Rewriting an antibody against a Pseudoalteromonas lactoylglutathione lyase

The target here is lactoylglutathione lyase from Pseudoalteromonas, and the chain shown may be only one domain of it. Enzymes of this name help cells clear the toxic by-product methylglyoxal. The binder is an antibody Fv, a heavy-chain and a light-chain variable domain side by side. Everything said below about structure or binding comes from computer prediction, not from experiment.

Target sequence: MQVDDIRAFVPSKNYQQSQAFYKAFGFELTSVSDTLCLCESGECGFFLQDFYQPQLANNLMLQLSVLDIDEVYSQLRRLNDFNVKYSDITQKPWGKEFSLWGPAGELWQIIEFI

Starting design, heavy chain and then light chain: VH: EVQLVQSGAEVKKPGASVKVSCKASGYTFTNYDVYWVRQAPGQGLEWIGEIDPSDGKTNFNEKFKSRATLTVDTSTSTAYLELSSLRSEDTAVYYCARDDFFDYWGQGTLVTVSS VL: DIQMTQSPSSLSASVGDRVTITCKASQNIGIALAWFQQKPGKAPKGLIYSAFALLSGVPSRFSGSGSGTDFTLTISSLQPEDFATYYCQQFFTYPYTFGQGTKVEIK

In silico complex, binder last:
């Protein structure tokens, strides 16, 4: 089996709000349809969909591996009035990490590996 | 500063209705759901339902669906809970809260139902 | 509806004690569980979301664990400000439901 790519479908509760957040957070958004867009950073991406079930949104967990977690955390702290929540940065043996809940409650583990 | 300010205490007779207000400030009202929760004296918490101020969509605890109405007025950034056909077991403190994570809560509104 | 059952209903403890509170869901909820603290006459306050993740500003003496049906809140070294009632809540499916609460009292 040769695989070209794999992408998650991330739910939104308020699709436009989620689009605005991910754009402000640094993703490039490309519309696929009225209910689906591709969110990209470099060679990485995910789909954001106009679809919400709490069972999906509140159990989805994704990892975002970043090069400079302190810069990402500072950027996130400057974003206002988005429906998001985050933890403090925690030091681990494998690097630094924090949790980010996106606008629909989708959990991102933001990590900088050693 | 995010604030949720609720209307004052109410005393009602069985069979009446009550309407509790929750005025939001310090954030964009339409960006966050409003949740309603109640707590009977000395008891635990009970989720009543939620409303999305951007489009008025609601989700209810089935227990309340026939008697509860959730509305919003986006021009005043105010959410409302109306509970009809009141019974003595509806005596509780009623809270509004912002968002799925209940980050910010109103101060509570005591509703007493007694004959 | 998903029933959330907490244990114990109350406990007495001293400052410095390790306190453990459990919460059991009537069906698999994955990690869609939050923990709240409530002091008398006050609204509840969020502590832990997604079973294990502390909200910003919550002291590191609080920790959460579990997935599926069995969840635990732990306070590693109880402080005077931690005497309160603790609730779990599932946010897996509507209606969202709370446990009945666990009151933590001074011994």
């Amino acid at each position: 089996m040769q695989v070209d790519d794999i992408r998650a479908f991330v739910p939104s509760k308020n699709y436009q709000q989620s689009q605005a957040f991910y754009k402000a957070f640094g993703f490039e958004l490309t519309s696929v349809s009225d209910t689906l867009c591709l969110c990209e950073s470099g060679e990485c991406g995910f789909f954001l969909q106009d679809f919400y079930q709490p069972q999906l949104a509140n159990n989805l967990m994704l990892q975002l591996s970043v090069l400079d977690i302190d810069e990402v955390y500072s950027q996130l702290r400057r974003l206002n009035d988005f429906n998001v929540k985050y933890s403090d940065i925690t030091q681990k043996p494998w690097g630094k990490e924090f949790s980010l809940w996106g606008p629909a409650g989708e959990l991102w583990q933001i990590i900088e590996f050693i | 500063e995010v604030q949720l300010v609720q209307s004052g205490a109410e005393v009602k007779k069985p069979g009446a209705s009550v309407k509790v207000s929750c005025k939001a400030s310090g954030y964009t009202f339409t960006n966050y759901d409003v949740y309603w929760v109640r707590q009977a004296p000395g008891q635990g918490l009970e989720w009543i339902g939620e409303i999305d101020p951007s489009d008025g969509k609601t989700n209810f605890n089935e227990k309340f669906k026939s008697r509860a109405t959730l509305t919003v007025d986006t021009s005043t950034s105010t959410a409302y809970l109306e509970l009809s056909s009141l019974r003595s077991e509806d005596t509780a403190v009623y809270y509004c809260a912002r968002d799925d994570f209940f980050d910010y809560w109103g101060q509570g509104t005591l509703v007493t139902v007694s004959s | 509806d998903i029933q959330m059952t907490q244990s114990p209903s109350s406990l007495s403890a001293s400052v410095g004690d390790r306190v453990t509170i459990t919460c059991k869901a009537s069906q698999n909820i994955g990690i869609a569980l939050a923990w709240f603290q409530q002091k008398p006459g006050k609204a509840p306050k969020g502590l832990i979301y997604s079973a294990f993740a502390l909200l910003s500003g919550v002291p590191s003496r609080f920790s959460g664990s579990g997935s599926g049906t069995d969840f635990t809140l732990t306070i590693s070294s109880l402080q005077p400000e931690d005497f309160a009632t603790y609730y779990c809540q599932q946010f897996f499916t509507y209606p969202y439901t709370f446990g009945q609460g666990t009151k933590v009292e001074i011994k």

Residues are numbered straight along each chain, not by an antibody numbering scheme.

In the starting model the two chains divided the surface between them. The heavy chain covered a charged, polar stretch. Its D33 and E50 formed salt bridges with target K13, D103 formed another with target K85, and T28, N31 and Y32 worked around target Q17, D81, F82 and N83. The light chain covered a flatter, greasier patch. Its F91, F92, T93 and Y94 lay along target P54, Q55 and N58, I31 sat by target N59, F52 rested on target M61 and L107, and Y49, S50, A53 and L55 gathered around target W101. At the edge, light-chain S56 reached target S87 and D88.

The first mutant combined heavy-chain Y27A with light-chain L54M and F92L. Y27 had only grazed target D81, and L54 only target S87 and W101. F92 did more, packing against target Q55 and pairing with it backbone to backbone. From what the model says, the trio likely diminishes binding, so the starting design remained the best design so far. L92 still packed on Q55 but lost the backbone pairing, and the heavy chain's E50 lost its salt bridge with K13. Those losses may explain the drop, but the changes can't be separated.

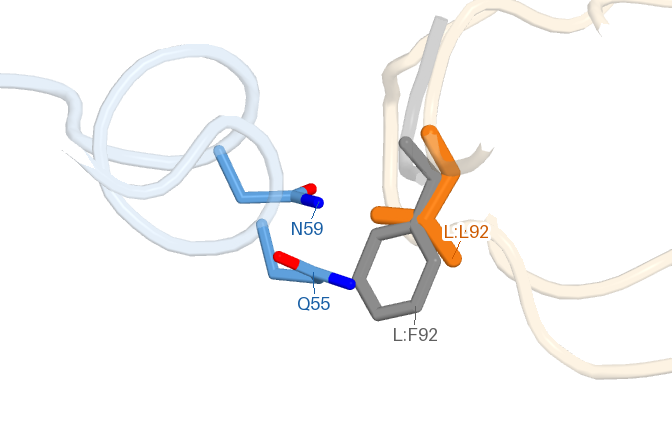
Light-chain F92L beside target Q55 and N59, with the old side chain in gray, the new one in orange and the target's residues in blue. The close-ups each come from a single predicted structure, whose polar contacts are dashed; a bond that most other predictions lack is treated as absent in the text.

Next came heavy-chain Y27H with light-chain I31G and S56D. I31 had packed on target N59 and bonded to it through its backbone, while S56 touched target S87 and hydrogen-bonded to D88. On the matter of this trio, predicted binding suffers badly, and the mutant was dropped. The model could not settle on how it would sit, so there are no new contacts to read. Glycine has no side chain to replace isoleucine's packing, which may be part of the story.

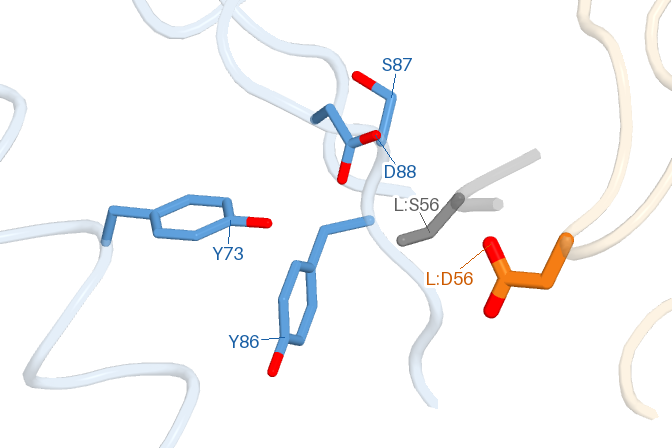
Light-chain S56D near target Y73, Y86, S87 and D88.

Heavy-chain Y32D was tried alone. Y32 had packed on target N83, and its side chain had hydrogen-bonded to the backbone of F82. The change is worth a look, because it hardly moves predicted binding to the target; the starting design was kept. D32 packed on N83 and hydrogen-bonded to it, and heavy-chain R98 also reached N83. Against that, T28 and N31 lost their hydrogen bonds to D81. The gains and losses may roughly cancel.

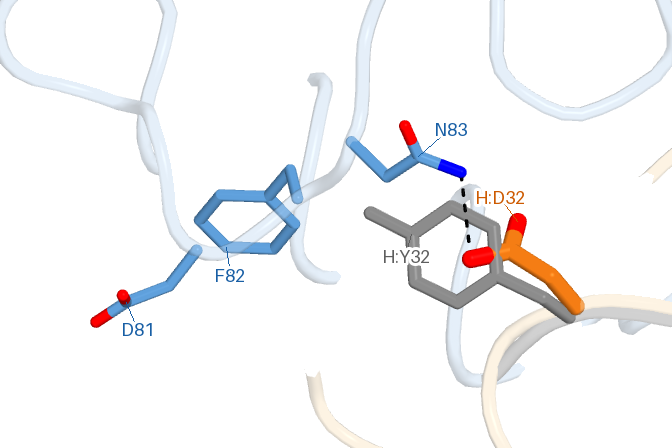
Heavy-chain Y32D with target D81, F82 and N83.

Light-chain Y96F, also a lone change, removes a single hydroxyl group. Y96 had made only light contact with target Y52, P54 and N58. If Y96F is engineered into this binder, the target is predicted to find it a tighter partner, and this mutant became the best design so far. F96 now packed on P54, although heavy-chain T28 lost its hydrogen bonds to D81. A likely reason is that a purely nonpolar ring suits a proline better than one carrying a polar group.

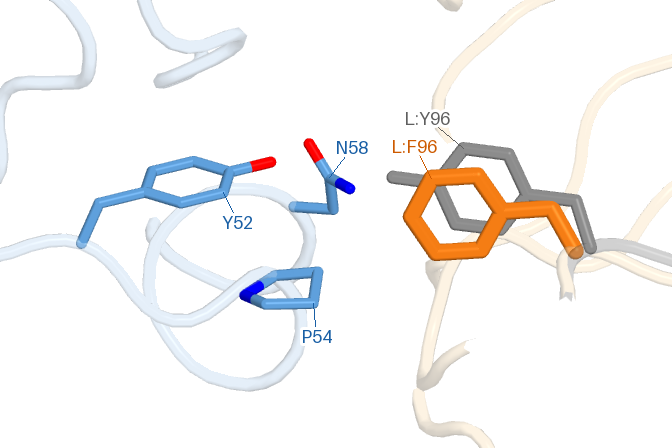
Light-chain Y96F with target Y52, P54 and N58.

Two light-chain changes followed on that design, S50W and L55I. S50 had hydrogen-bonded to target W101, and L55 had packed on the same tryptophan. It was through this pair that the binder was modified, and its predicted affinity for the target fell sharply, so the Y96F design was kept. The model gave no dependable placement for either new residue. Tryptophan is far larger than serine, and crowding is a fair guess, but L55I changed alongside it.

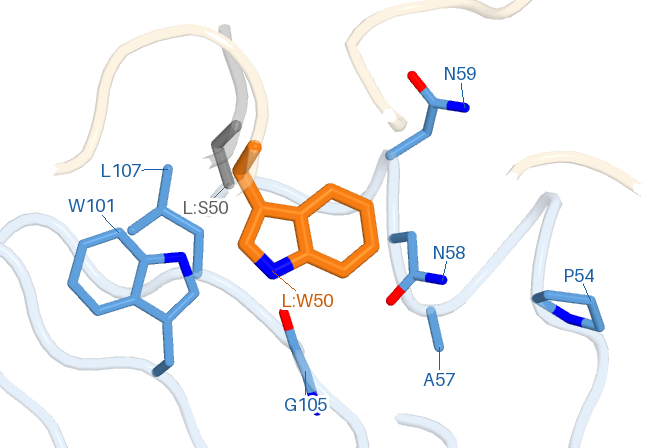
Light-chain S50W, laid onto the earlier design's pose, near target P54, A57, N58, N59, W101, G105 and L107.

The following mutant paired two heavy-chain changes, N31Y and F102Q. N31 had packed on target Q17 and bonded to it through its backbone; F102 had no steady contact with the target. From what the model says, the pair likely enhances binding, and it was carried forward as the best design so far. Y31 gave up the backbone bond but packed on both Q17 and F82, while Q102 still touched nothing on the target. The broader aromatic side chain at 31 is the more visible source of the gain, though F102Q was never tested apart from it.

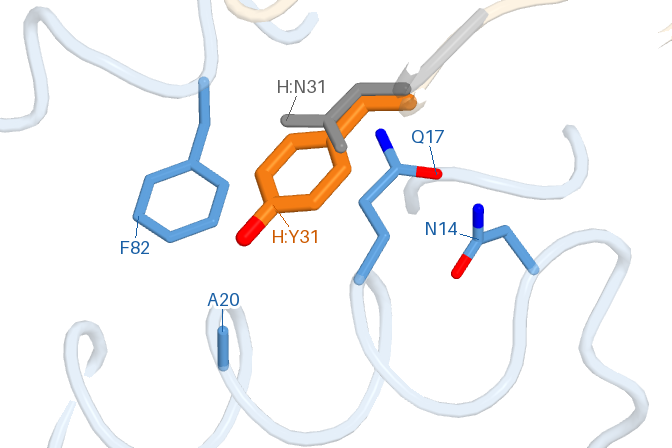
Heavy-chain N31Y with target N14, Q17, A20 and F82.

Light-chain I31L and F91Y were then made together. I31 packed on target N59 and bonded to it through its backbone, and F91 did the same with target N58. On the matter of this pair, binding suffers heavily in the prediction, and the mutant was set aside. L31 kept the backbone bond but lost its packing on N59, while Y91 held the same contacts as before. Differences this small don't account for so large a fall.

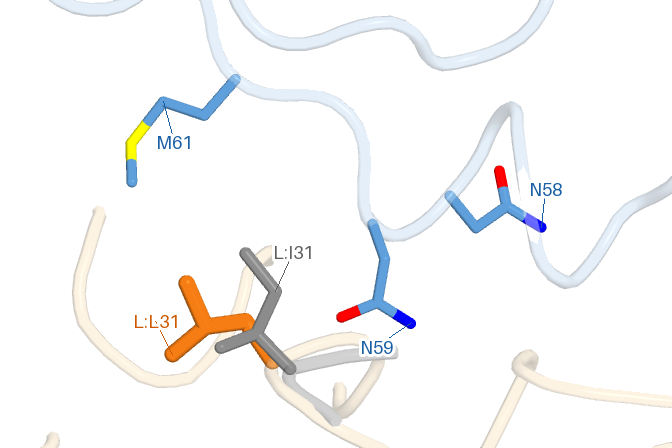
Light-chain I31L with target N58, N59 and M61.

Light-chain F96E returned, alone, to the position beside target P54, where F96 had been packing. It is worth a look, because it strongly impairs predicted binding to the target; F96 stayed. E96 had no steady contact with the target. The probable reason is that a charged side chain has little to gain next to a nonpolar proline.

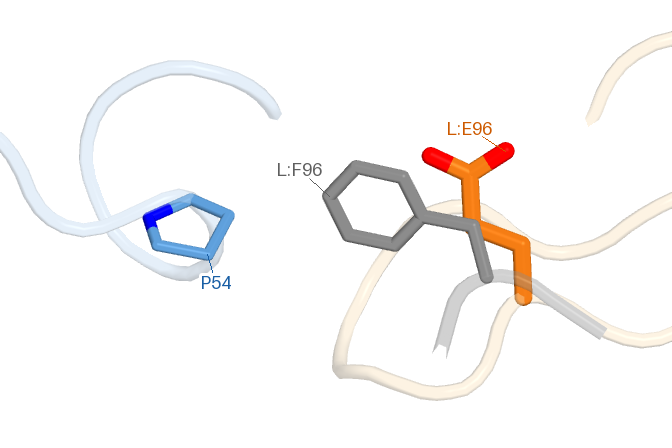
Light-chain F96E beside target P54.

The next mutant carried three light-chain changes, I31Y, L55Q and F91Y. I31 and F91 were still holding N59 and N58, and L55 was packing on target K85. If this trio is engineered into the binder, the target is predicted to find it a much looser partner, so the best design so far was unchanged. Yet Y31 gained contacts, packing on N58, N59, M61 and L107, and Q55 hydrogen-bonded to K85. The whole binder shifted, however, and the heavy chain lost its bonds to N14 and to the backbone of F82. The larger tyrosine may have forced that move, but this remains a guess.

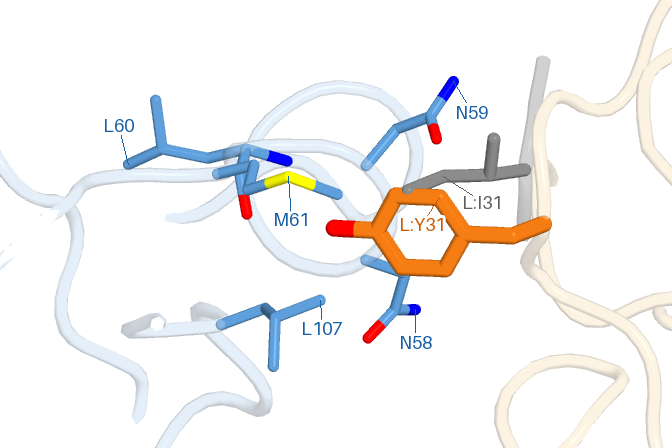
Light-chain I31Y with target N58, N59, L60, M61 and L107.

Three heavy-chain acids changed at once in D33Q, D99Y and D103N. D33 and D99 both formed salt bridges with target K13, and D103 formed one with target K85. It was through these changes that the binder was modified, and its predicted affinity for the target dropped steeply. The mutant was discarded, and the model offered no reliable pose for it. All three replacements are uncharged, so losing the attraction to two lysines is the natural explanation for the set as a whole.

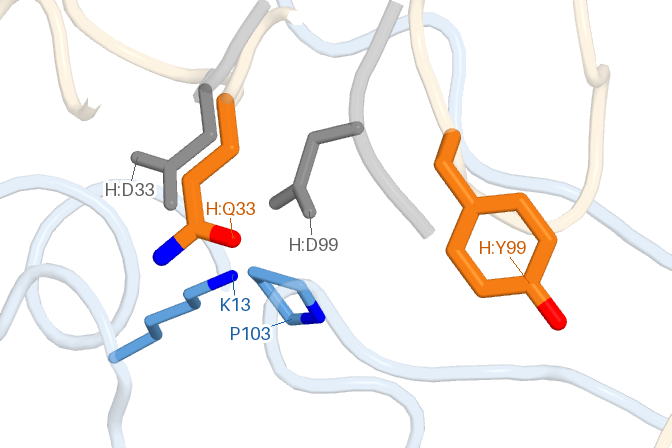
Heavy-chain D33Q and D99Y, laid onto the earlier design's pose, near target K13 and P103.

Light-chain F96N tested the spot beside P54 once more, on its own. F96 was still packing on that proline. From what the model says, F96N likely diminishes binding, and by a wide margin, so phenylalanine was retained. N96 made no steady contact with the target, and heavy-chain R98 lost its bond to the backbone of N83. Asparagine is small and polar, a probable mismatch for a nonpolar neighbor.

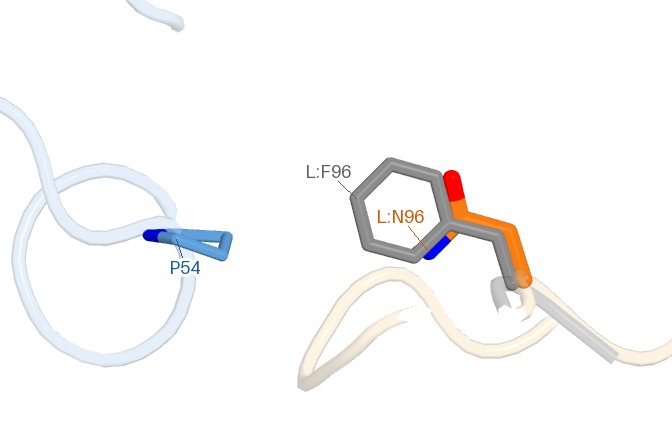
Light-chain F96N beside target P54.

Heavy-chain D33L was next joined with light-chain S50G. D33 held its salt bridge with K13, and S50 its hydrogen bond to W101. On the matter of these two, predicted binding suffers greatly, and neither was kept. L33 could only pack against K13, and G50 made just slight contact with W101. A leucine cannot offer a lysine the opposite charge, and glycine has no side chain to bond with, so either change could have contributed.

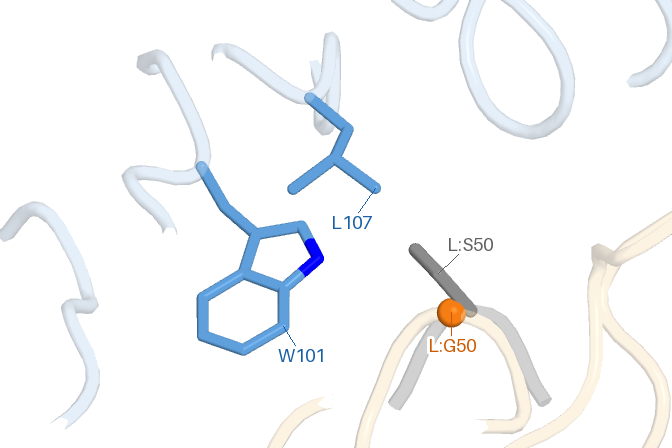
Light-chain S50G with target W101 and L107.

Light-chain G30H, A32L and S56K came as a set. G30 only brushed N59, and A32 packed on N58. S56 was busier, pairing backbone to backbone with target Y86, packing on Y86 and S87, and hydrogen-bonding to D88. The set is worth a look, because it severely impairs predicted binding to the target, and it was not adopted. No trustworthy pose emerged. All three new side chains are bulkier than the old ones, so crowding is a reasonable suspicion, without showing which one matters.

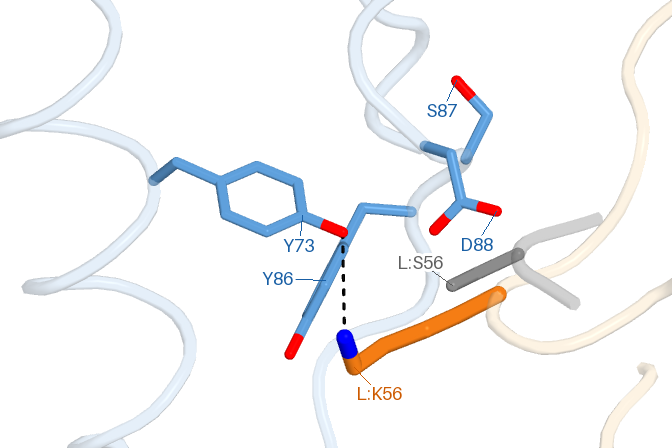
Light-chain S56K with target Y73, Y86, S87 and D88.

Heavy-chain F101L was tried by itself. F101 had packed on target K85, W101 and G105. If F101L is engineered into this binder, the target is predicted to find it a practically unchanged partner, so the best design so far kept F101. L101 made only faint contact with K85, but heavy-chain Y32 gained a hydrogen bond to Q17. That new bond may have offset the lost packing.

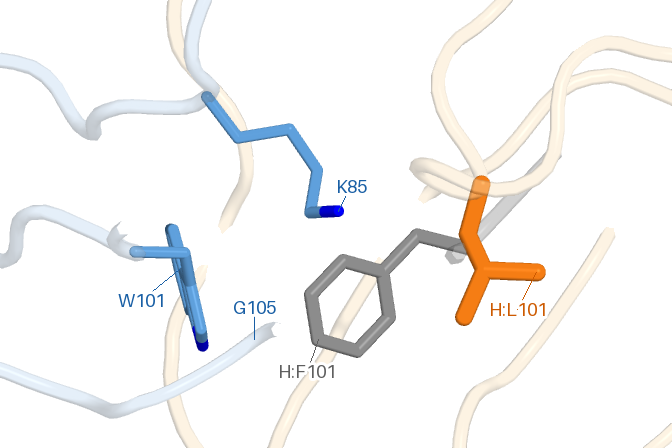
Heavy-chain F101L with target K85, W101 and G105.

F101L then reappeared alongside heavy-chain D100H and light-chain T93N. D100 had bonded to K85 through its backbone, F101 packed as before, and T93 hydrogen-bonded to Q55. It was through this trio that the binder was modified, and its predicted affinity for the target rose, making it the new best design so far. H100 packed on V84, K85 and W101, and its side chain bonded to the backbone of K85. L101 now packed on K85 and W101, Y32 reached Q17 and P103, and N93 kept the bond to Q55. Since F101L alone had changed little, the gain seems to need its companions. H100's aromatic packing is the clearest new feature, but T93N was not separated from it.

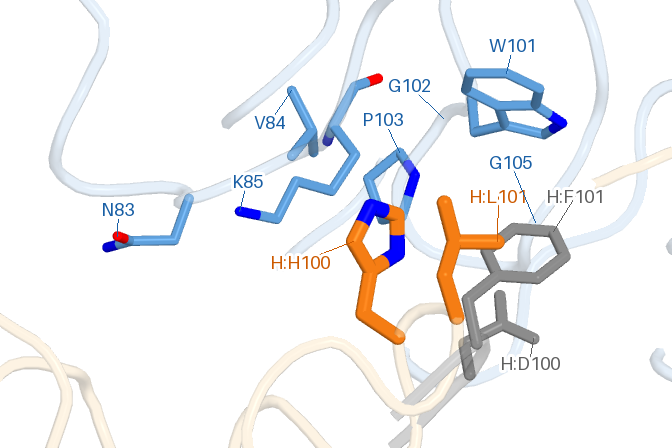
Heavy-chain D100H and F101L with target N83, V84, K85, W101, G102, P103 and G105.

On this design, heavy-chain Y32H and E50G were combined with light-chain Y49R. Y32 touched Q17, P103 and the backbone of F82, E50 formed a salt bridge with K13, and Y49 packed on W101. From what the model says, the trio likely diminishes binding, and the best design so far stood. H32 kept only the bond to Q17, and G50 touched nothing, while R49 still packed on W101. Heavy-chain D52 picked up a salt bridge with K13, but D99 lost its own. The thinner contact at 32 and the missing acid at 50 are both plausible causes.

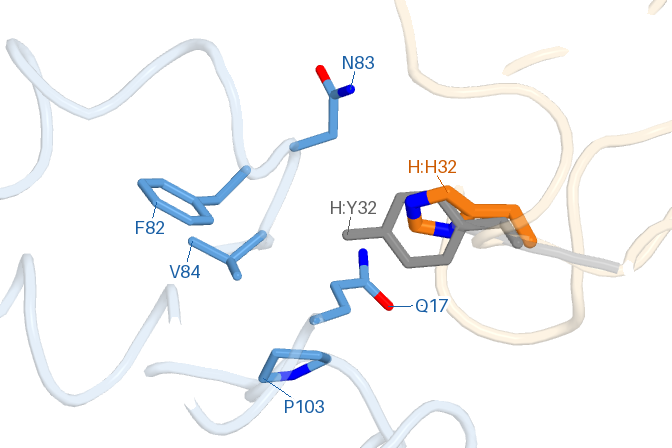
Heavy-chain Y32H with target Q17, F82, N83, V84 and P103.

Heavy-chain Y31D and D103F were then made with light-chain G30Y. Y31 packed on Q17, D103 on K85, and G30 barely met N59. On the matter of this trio, predicted binding suffers very badly, and the mutant was rejected. D31 and F103 still packed on the same target residues, and Y30 gained packing on N59. Elsewhere, T30 lost its backbone bond to N14, Y32 its packing on P103, and H100 its packing on V84. Exchanging an acid for a neutral ring near K85 may have hurt, but the contacts leave much unexplained.

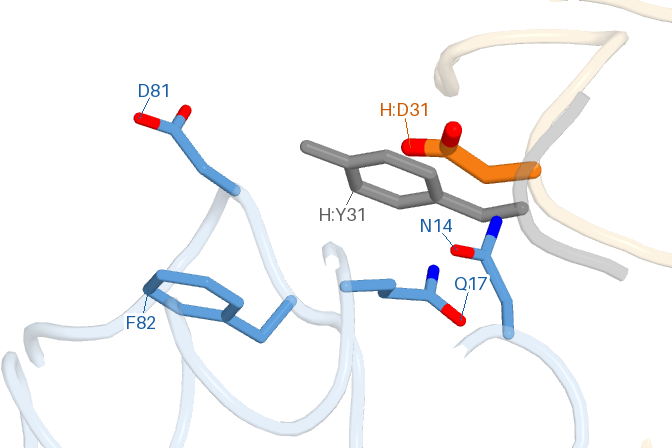
Heavy-chain Y31D with target N14, Q17, D81 and F82.

Heavy-chain D99G was paired with light-chain G30M. D99 formed a salt bridge with K13, and G30 was still only skimming N59. The pair is worth a look, because it greatly impairs predicted binding to the target, and the earlier design was retained. G99 had no steady contact, M30 packed on N59, and Y32 lost its hold on Q17 and P103. The missing negative charge opposite K13 is the likeliest cause, although G30M can't be cleared.

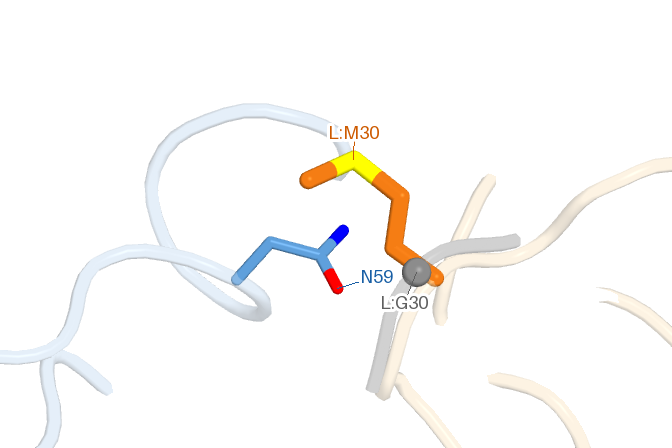
Light-chain G30M beside target N59.

That leaves the mutant with D100H, F101L and T93N, built on Y96F, N31Y and F102Q, as the best design overall. It is predicted to bind far better than the starting design.

Final design, heavy chain and then light chain: VH: EVQLVQSGAEVKKPGASVKVSCKASGYTFTYYDVYWVRQAPGQGLEWIGEIDPSDGKTNFNEKFKSRATLTVDTSTSTAYLELSSLRSEDTAVYYCARDHLQDYWGQGTLVTVSS VL: DIQMTQSPSSLSASVGDRVTITCKASQNIGIALAWFQQKPGKAPKGLIYSAFALLSGVPSRFSGSGSGTDFTLTISSLQPEDFATYYCQQFFNYPFTFGQGTKVEIK

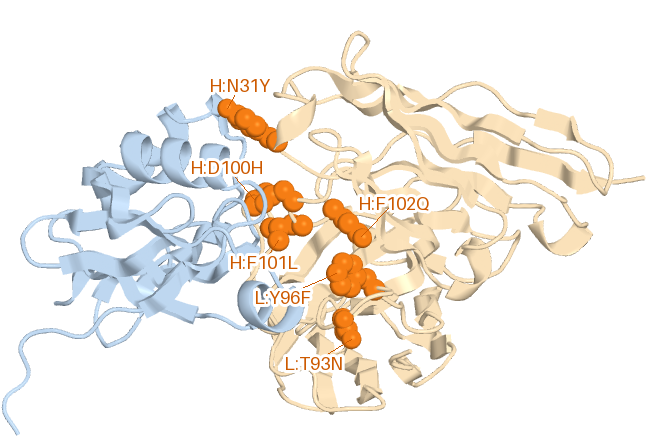
The whole final complex, with the target in pale blue, the binder in pale orange and the side chains that differ from the start as orange spheres.

What does this target want from a binder? The clearest answer is at light-chain 96, where every change was made alone. Beside target P54 the predictions favor phenylalanine over tyrosine, and strongly disfavor glutamate and asparagine. A nonpolar ring belongs there.

Around target K13 and K85, the predictions favor keeping the heavy chain's acids at 33, 50, 99 and 103. Every mutant that replaced one was predicted to do worse, though always with other changes aboard. Heavy-chain 31 and 100 appear to suit aromatic side chains, tyrosine by Q17 and histidine by K85 and W101, again on the evidence of combined changes. Heavy-chain 101 accepts phenylalanine or leucine, and 32 tolerated aspartate in the starting design.

On the light chain, the safer course is to keep isoleucine at 31, a small serine at 50 near W101 and at 56 near S87 and D88, and glycine at 30. Substitutions there appeared only in mutants predicted to do worse, so the warning is real but the blame is shared. The things to avoid are polar or charged groups against P54, and the loss of negative charge facing the two lysines.